# Shaping an antibody against ATP synthase subunit epsilon

The target is the epsilon subunit of F1 ATP synthase from Pseudomonadota, part of the enzyme's central stalk. The binder is an antibody Fv made of VH and VL chains.

Target sequence: MKFTLLTPAQQLAETEATYVTVAGEAGDFGVLPGHMPLVSTLRPGGTVSVTDKDGKTETFTVSAGVAEVSPTSVVILAETATRA

Starting design: VH: EVQLVESGGGLVQPGGSLRLSCAASGFTSKIAIYHWVRQAPGKGLEWVAYIIDYLGTTDYADSVKGRFTISADTSKNTAYLQMNSLRAEDTAVYYCARKTLSESIGRILLLQYWGQGTLVTVSS VL: DIQMTQSPSSLSASVGDRVTITCRASQDISNYLAWYQQKPGKAPKLLIYSASSLQSGVPSRFSGSGSGTDFTLTISSLQPEDFATYYCQQALEVPLTFGQGTKVEIK

The predicted pose of the binder on its target:
């Protein structure tokens, strides 16, 4: 599945992911390919992690924003984000 | 002070078109979810559409799918509702509402801030 | 679609009365329920979100309760400025749906 991390100013990441974790408003949740469509607000100061096809994991700290999930993609839009 | 100001309402014949605007000001966060909600004279509230600003993700009520298009211009902090093939039953006050993500409260479907509304009348 | 049913459709009460408005969802919506106040000729105003959380600037005489399918808005001591129509709204899924409204009249 395609993972994209955006802020209003720039795109910070784009990769083919096998697993994504998201700090959602109701708690952390995991996303695998084929996940049902979902839009969730982000928990400010929480983490988003992405595991790529090689098993390597990247982690980001995000501010307020949204996560948009589809069966084939995860898009994170945050006001600000930093690599961990 | 945050503000939403709708414009573009008026009288139009059935089958006609109108474009509504919702100008946002005073919000510190850039990311927003804009909604349109309408109220027919003497009736309750009906949700019409939303857009997630910057992403362009949209959804619509079944009653307007294929006829209405919601959009946003992030550089102008403005959302739009393009209304085509208008019908008498589309006559309503149209409100713009916004969910602001700087406050991590509620779901994306929370109508936090409302504009004053703009009247659309569809009549021969 | 999730249907929202409010009760009563209207009521009359005196200043100082305790007023209770109920809202029922056609399916479990957890706590994703909002309450709005609308005065004649004005836009709706958010009062309560997440079933029981009071929006900033809303007087403490307003409170919300419930989860799942049954929800309540309470005005502990009705004031003259509370003359309005009140709407519940489920915030779980699209299409967003509202109750049909409850008109509160000051007797």
């Amino acid at each position: 599945m395609k993972f994209t991390l955006l802020t209003p100013a720039q795109q910070l990441a784009e990769t083919e992911a096998t697993y994504v974790t998201v700090a959602g408003e109701a708690g952390d949740f995991g996303v695998l390919p084929g996940h049902m469509p979902l839009v969730s607000t982000l928990r400010p100061g929480g983490t988003v992690s992405v595991t790529d096809k090689d098993g390597k994991t990247e982690t980001f700290t995000v501010s307020a924003g949204v996560a948009e999930v589809s069966p084939t993609s995860v898009v994170i839009l945050a006001e600000t984000a930093t690599r961990a | 002070e945050v503000q939403l100001v709708e414009s573009g309402g008026g009288l139009v014949q059935p089958g006609g078109s109108l474009r509504l605007s919702c100008a946002a000001s005073g919000f510190t966060s850039k990311i927003a979810i804009y909604h349109w909600v309408r109220q027919a004279p003497g009736k309750g509230l009906e949700w019409v559409a939303y857009i997630i600003d910057y992403l362009g993700t949209t959804d619509y009520a079944d009653s307007v799918k294929g006829r209405f298009t919601i959009s946003a211009d992030t550089s102008k902090n403005t959302a739009y509702l393009q209304m085509n093939s208008l019908r008498a039953e589309d006559t309503a006050v149209y409100y713009c509402a916004r969910k602001t993500l700087s406050e991590s409260i509620g779901r994306i479907l929370l109508l936090q801030y409302w504009g004053q509304g703009t009247l659309v009348t569809v009549s021969s | 679609d999730i249907q929202m049913t409010q009760s009563p459709s209207s009521l009359s009460a005196s200043v100082g009365d305790r007023v209770t408005i109920t809202c029922r969802a056609s399916q479990d919506i957890s706590n994703y329920l909002a309450w709005y106040q609308q005065k004649p000729g004005k836009a709706p105003k958010l009062l309560i979100y997440s079933a029981s959380s009071l929006q900033s600037g809303v007087p403490s005489r307003f409170s919300g309760s419930g989860s799942g399918t049954d929800f309540t808005l309470t005005i502990s001591s009705l004031q003259p400025e509370d003359f309005a129509t009140y709407y519940c709204q489920q915030a779980l899924e699209v299409p967003l749906t509202f109750g049909q409204g409850t008109k509160v009249e000051i007797k």

The site spans strand residues, including V39, T41, V66, E68 and L77, and loop residues such as P8, E25, L42 to P44, and E79. Binder residues carry a VH or VL label here, and unlabelled residues belong to the target. Numbering runs sequentially along each chain and follows no antibody scheme.

All structures and binding outcomes here are computed predictions, not measurements. Each mutant is built from and compared with the parent sequence, meaning the best design so far.

## 1. VH D53→N/S104→F

VH D53 only grazes target L77, while VH S104 rests against P44. Replacing both is predicted to boost binding, and the pair enters the parent sequence.

VH N53 makes no stable contact, but VH F104 spreads across E25, L42, R43 and P44. The ring plausibly covers surface that serine cannot reach, although this mutant cannot separate the two changes.

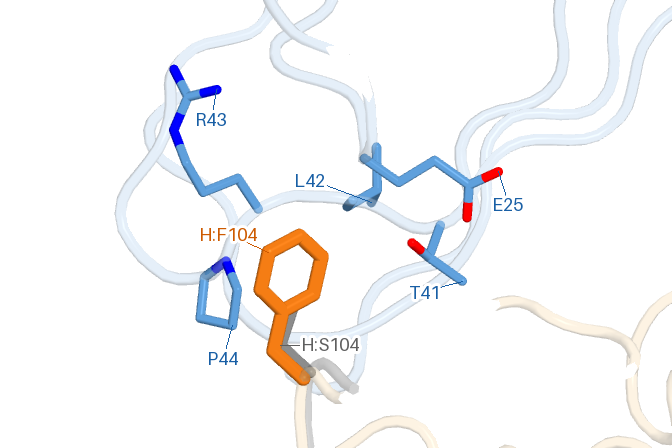
VH S104→F beside E25 and T41 to P44, with the old side chain gray, the new one orange and target residues blue. These views use one predicted model apiece and draw its polar contacts as dashes; some don't hold up in repeat predictions, and the text doesn't count them.

## 2. VH S102→Y

The small VH S102 lightly brushes A64. Tyrosine here is predicted to diminish binding, so serine stays.

VH Y102 lies against both A64 and E79. Extra contact is evidently not enough, perhaps because the bulky ring crowds the loop or shields the acidic E79 from water.

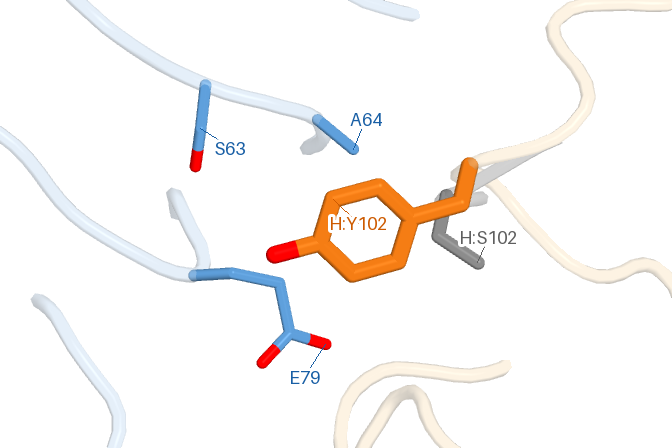
VH S102→Y near target S63, A64 and E79.

## 3. VH I31→M/R107→Y

VH I31 nestles among P8, L77, A78 and E79, with a backbone hydrogen bond to E79. VH R107 forms a salt bridge with E25. Together the changes are predicted to diminish binding, and neither is kept.

VH M31 has the same neighbours, but it and VH K30 lose their backbone bonds to E79. VH Y107 merely skims E25 and T41. New hydrogen bonds from VH S29 to E79 and VH L101 to G65 apparently fail to compensate.

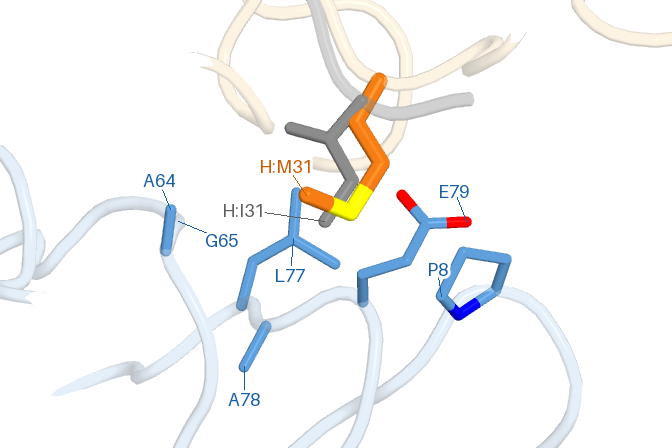
VH I31→M among target P8, L77, A78 and E79.

## 4. VH Y54→K/G106→A

The ring of VH Y54 leans on P8 and L77, and VH G106 has faint contact with E25. This mutant is predicted to diminish binding sharply and is dropped.

No reliable pose emerges, so its contacts cannot be read. Lysine may suit the nonpolar patch poorly, or alanine may restrict a loop that needs glycine's flexibility.

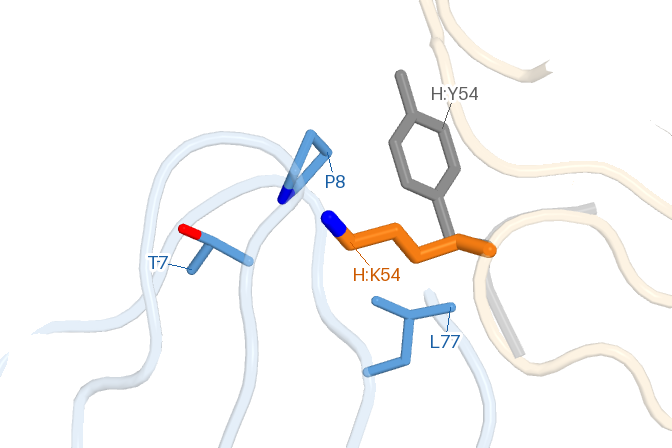
VH Y54→K laid onto the parent's pose, with target T7, P8 and L77.

## 5. VH Y54→L/F104→S

Both changes remove a ring: VH Y54 from P8 and L77, and VH F104 from E25 and L42 to P44. Predicted binding diminishes, and the parent sequence stands.

VH L54 still reaches P8 and L77, whereas VH S104 has no lasting contact. VH L55 also slips off E68, and VH L101 off V66. Losing the phenylalanine is a likely cause, though the leucine may contribute.

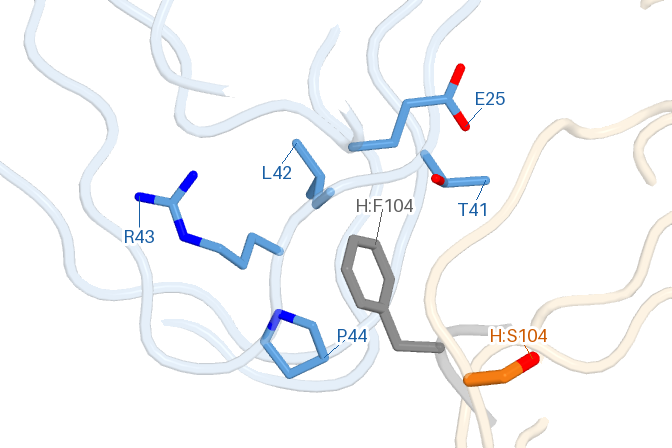
VH F104→S beside target E25 and T41 to P44.

## 6. VH L109→Y/VL A91→D

Neither VH L109 nor VL A91 touches the target consistently. The pair is predicted to boost binding, and both changes are carried forward.

VH Y109 just reaches V39, VL D91 makes no stable contact, and VH I108 gains contact with V66. These small differences explain little. The changes may act indirectly, by positioning the third VH binding loop, CDR-H3.

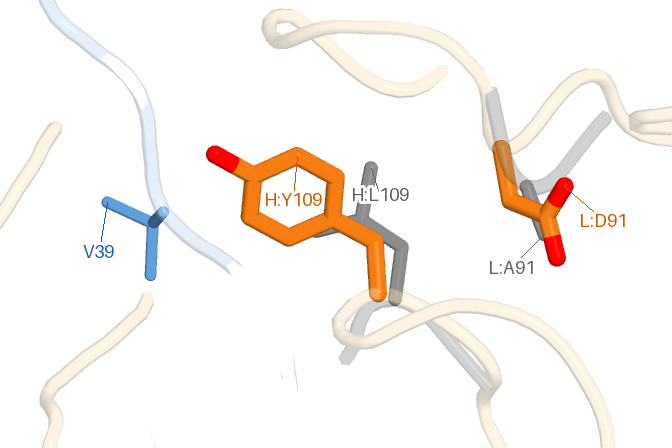
VH L109→Y/VL A91→D, shown with target V39.

## 7. VH F104→L

VH F104, which covers E25 and L42 to P44, now changes alone. Leucine is predicted to diminish binding and is not adopted.

VH L104 holds only P44, and the salt bridge between VH R107 and E25 disappears. Hydrophobicity alone seems insufficient here: the broad, flat ring spans this loop better than either leucine or serine.

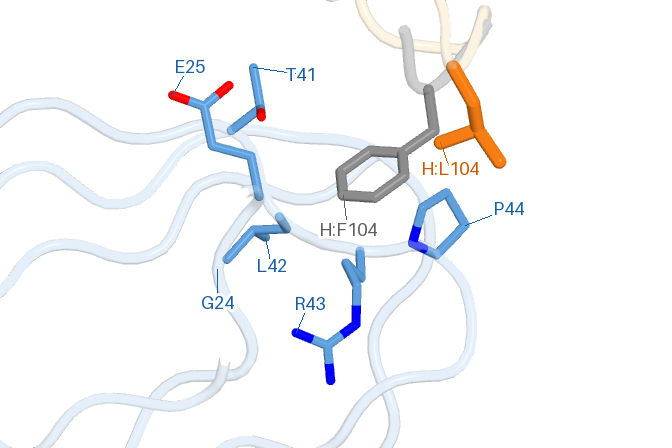
VH F104→L near target G24, E25 and T41 to P44.

## 8. VH Y109→R

VH Y109 sits at the fringe of the interface, grazing V39. With arginine in its place, predicted binding diminishes greatly, so tyrosine remains.

The antibody adopts a different pose, in which VH R109 brushes P8. A positive charge where leucine and tyrosine are both accommodated may disturb the support for CDR-H3.

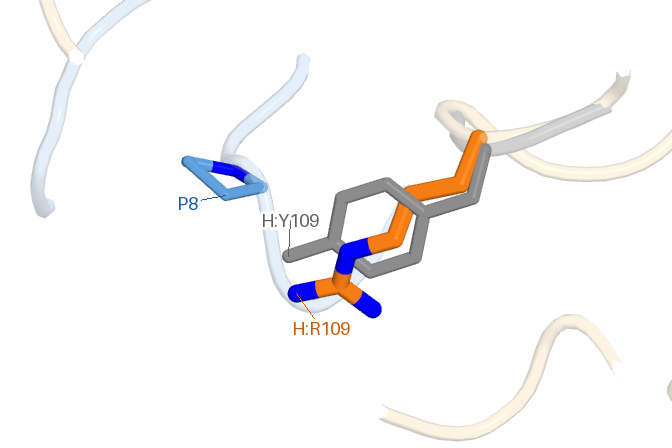
VH Y109→R near target P8, with the parent laid onto the mutant's pose.

## 9. VH I52→L/S102→T

VH I52 lightly touches V39 and V66, as VH S102 does A64. These chemically conservative changes are predicted to diminish binding severely, and both are discarded.

The mutant has no dependable pose, and the parent's light contacts do not explain so large a loss. Moving or adding a side-chain branch might upset tightly fitted loops.

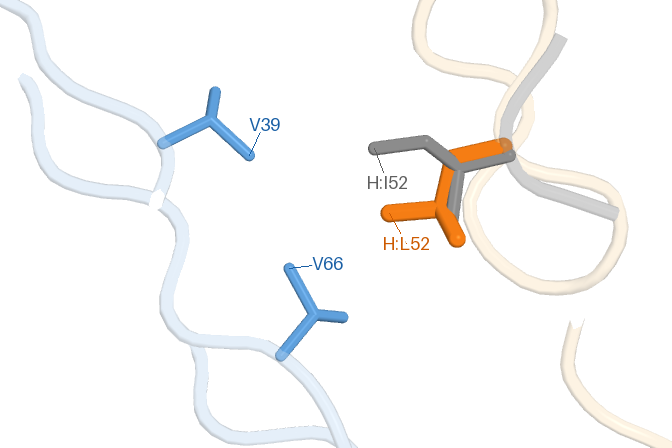
VH I52→L beside target V39 and V66.

## 10. VH I31→H

VH I31 fills the space between P8, L77, A78 and E79 while its backbone bonds to E79. Histidine is predicted to diminish binding by a wide margin, leaving the parent sequence as it is.

The complex cannot be placed with confidence. A flat, polar ring is probably a poor substitute for a compact, branched hydrocarbon in this largely nonpolar spot.

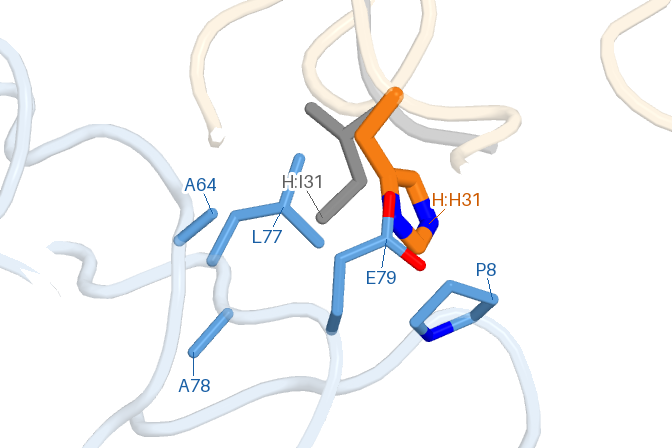
VH I31→H laid onto the parent's pose, among target P8, A64 and L77 to E79.

## 11. VH R107→P/I108→D

VH R107 pairs with the charge of E25. VH I108 bonds to E25 through its backbone and lies along V39, S40, T41 and V66. The changes are predicted to leave binding about the same, and the parent sequence is retained.

VH P107 has no stable contact, but VH D108 meets S40 and hydrogen bonds to the backbone and side chain of T41. Elsewhere, some contacts form and others break. The new polar bonds may offset the lost links to E25.

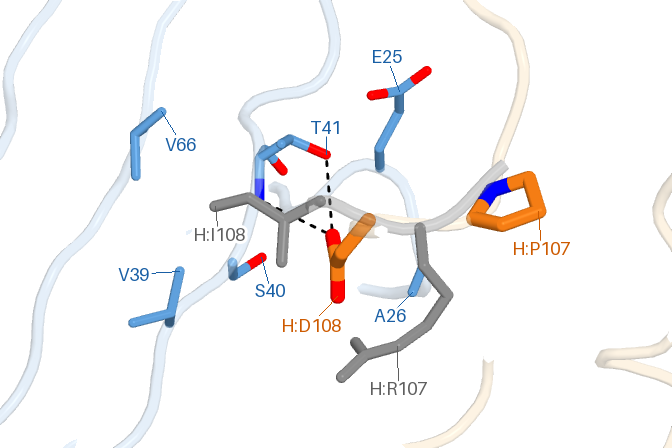
VH R107→P/I108→D near target E25, V39 to T41 and V66.

## 12. VH I31→W

Tryptophan replaces VH I31 in its niche between P8 and L77 to E79. The change is predicted to diminish binding steeply and is set aside.

No trustworthy pose results, and the likeliest reason is excess bulk. Taken with histidine, and more tentatively methionine, this suggests that the niche selects for isoleucine's shape as well as its nonpolar character.

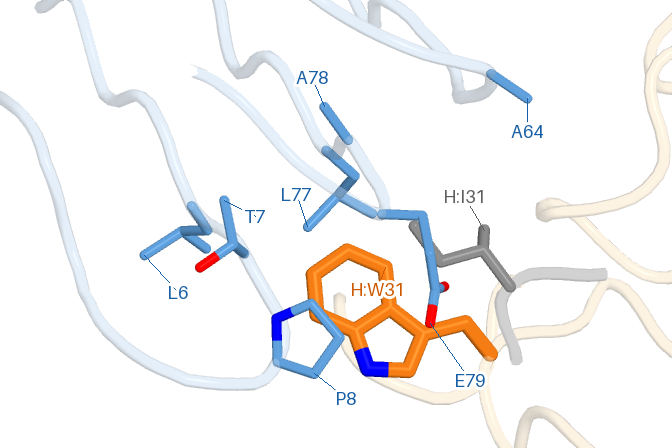
VH I31→W among target L6 to P8, A64 and L77 to E79.

## 13. VH I108→V

VH I108 contacts V39 to T41 and V66, with its backbone bonded to E25. Trimming it by one carbon is predicted to boost binding, and valine joins the parent sequence.

VH V108 gives up V66 but keeps the rest. VH R107 gains a hydrogen bond to the V39 backbone, and VH L55 reaches V75. The smaller side chain may let the surrounding loops settle closer to the target.

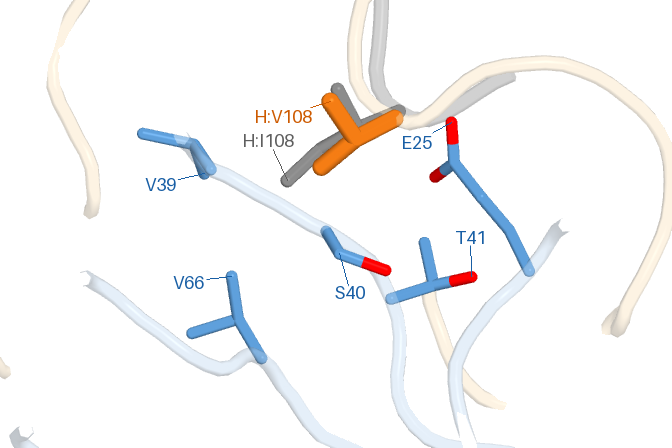
VH I108→V beside target E25, V39 to T41 and V66.

## 14. VH K99→Y

At the base of CDR-H3, VH K99 makes only glancing contact with T41. Predicted binding diminishes strongly with tyrosine, so lysine is kept.

VH Y99 touches T41 just as lightly, but farther along the loop VH R107 loses its bonds to E25 and V39, and VH V108 its bond to E25. The lysine probably helps maintain the loop shape that those bonds require.

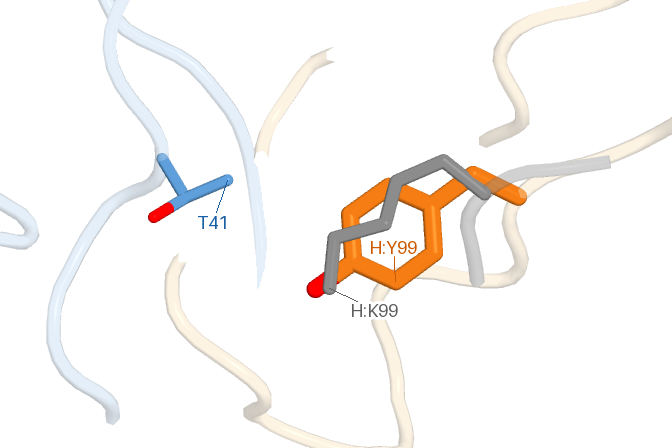
VH K99→Y next to target T41.

## 15. VH V108→I/VL D91→V

VH V108 lies along V39 to T41 and bonds to E25, while VL D91 has no consistent target partner. The combination is predicted to diminish binding heavily and goes no further.

VH I108 regains V66, while the contacts of VH L55 with V75 and VH R107 with V39 vanish. VL V91 makes no stable contact. The drop seems too large for simply undoing mutant 13, which suggests an indirect role for VL D91.

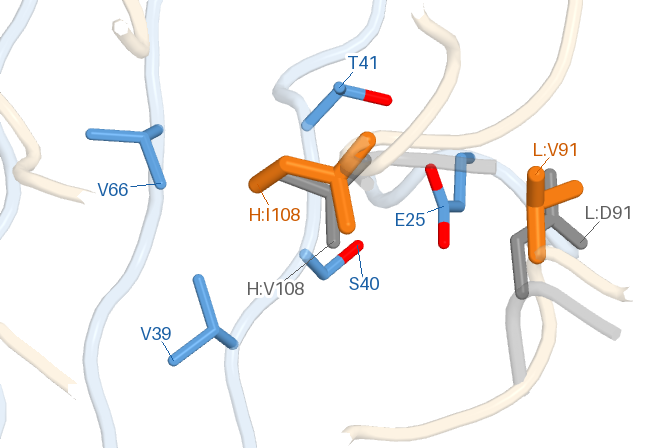
VH V108→I/VL D91→V, with target E25, V39 to T41 and V66.

## 16. VH L55→P/VL Y32→W

VH L55 sits against E68, V75 and L77, and VL Y32 skims E25 and A26. This pair is predicted to diminish binding greatly, so both original residues stay.

VH P55 retains only L77, and VL W32 grazes A26. VH Y54 shifts from L77 to T7, while VH I52 meets E68. Proline may reshape this loop, CDR-H2, though the tryptophan could share responsibility.

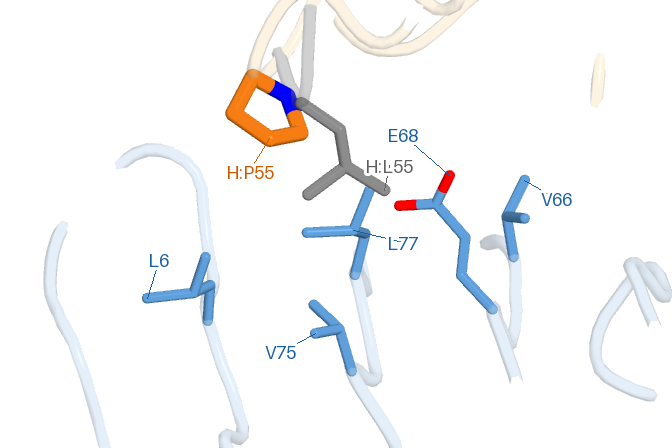
VH L55→P near target L6, V66, E68, V75 and L77.

## 17. VH S29→T/I52→F

VH S29 rests on E79, and VH I52 lightly borders V39, V66, E68 and L77. Changing both is predicted to diminish binding drastically, and neither change is kept.

There is no reliable pose to inspect. Phenylalanine may overcrowd the middle of the interface. Mutant 9 also hints that shape matters at VH I52, but neither mutant changes it alone.

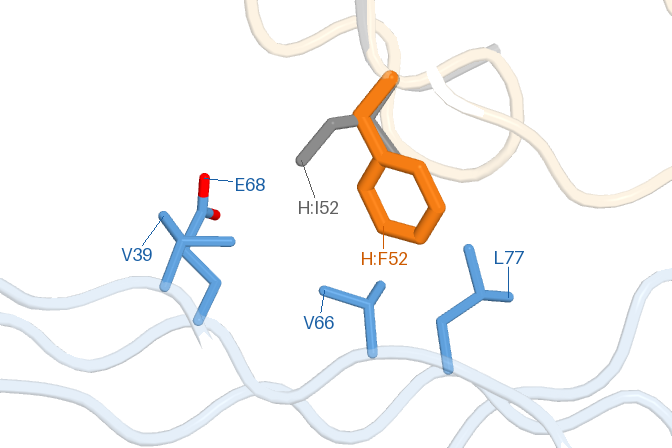
VH I52→F laid onto the parent's pose, with target V39, V66, E68 and L77.

## What this target wants from a binder

The best design is mutant 13, which carries VH D53→N/S104→F/I108→V/L109→Y and VL A91→D. It is predicted to bind far better than the starting design, and its interface is modelled with confidence.

Final design: VH: EVQLVESGGGLVQPGGSLRLSCAASGFTSKIAIYHWVRQAPGKGLEWVAYIINYLGTTDYADSVKGRFTISADTSKNTAYLQMNSLRAEDTAVYYCARKTLSEFIGRVYLLQYWGQGTLVTVSS VL: DIQMTQSPSSLSASVGDRVTITCRASQDISNYLAWYQQKPGKAPKLLIYSASSLQSGVPSRFSGSGSGTDFTLTISSLQPEDFATYYCQQDLEVPLTFGQGTKVEIK

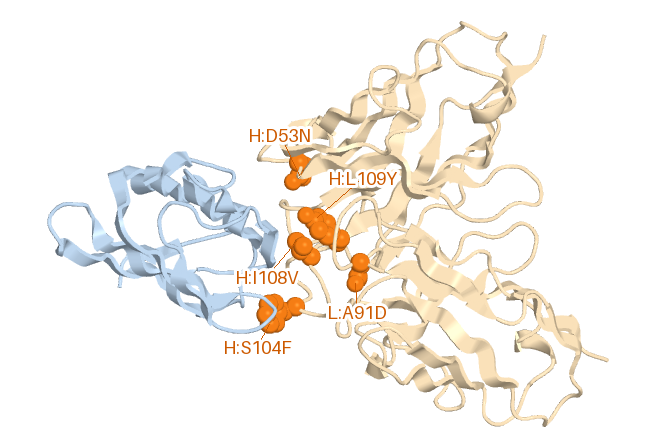
The final complex, with the target pale blue, the binder pale orange and side chains that differ from the start as orange spheres.

The predictions favor an interface carried by VH, with closely fitted nonpolar side chains. Target P8 and L77 suit the compact, branched VH I31, alongside the ring of VH Y54 and the aliphatic VH L55. VH L101 covers G65 and V66. The loop from L42 to P44 favors an aromatic ring at VH 104, while V39 to T41 prefer valine to isoleucine at VH 108.

The target's glutamates take polar partners: E79 bonds to the backbone of VH K30 and VH I31, E68 to VH T57, and E25 to VH R107 and the VH V108 backbone. Hydrogen bonds to T41 may offer an alternative to the E25 links.

The predictions also favor keeping VH K99, VH Y109 and VL D91, which hardly touch the target but may support CDR-H3. They argue against rings at VH 31, VH 99 and VH 102, smaller side chains at VH 104, and arginine at VH 109. Less certainly, since these changes come in pairs, they discourage replacing VH I52, adding a positive charge at VH 54 or placing proline at VH 55.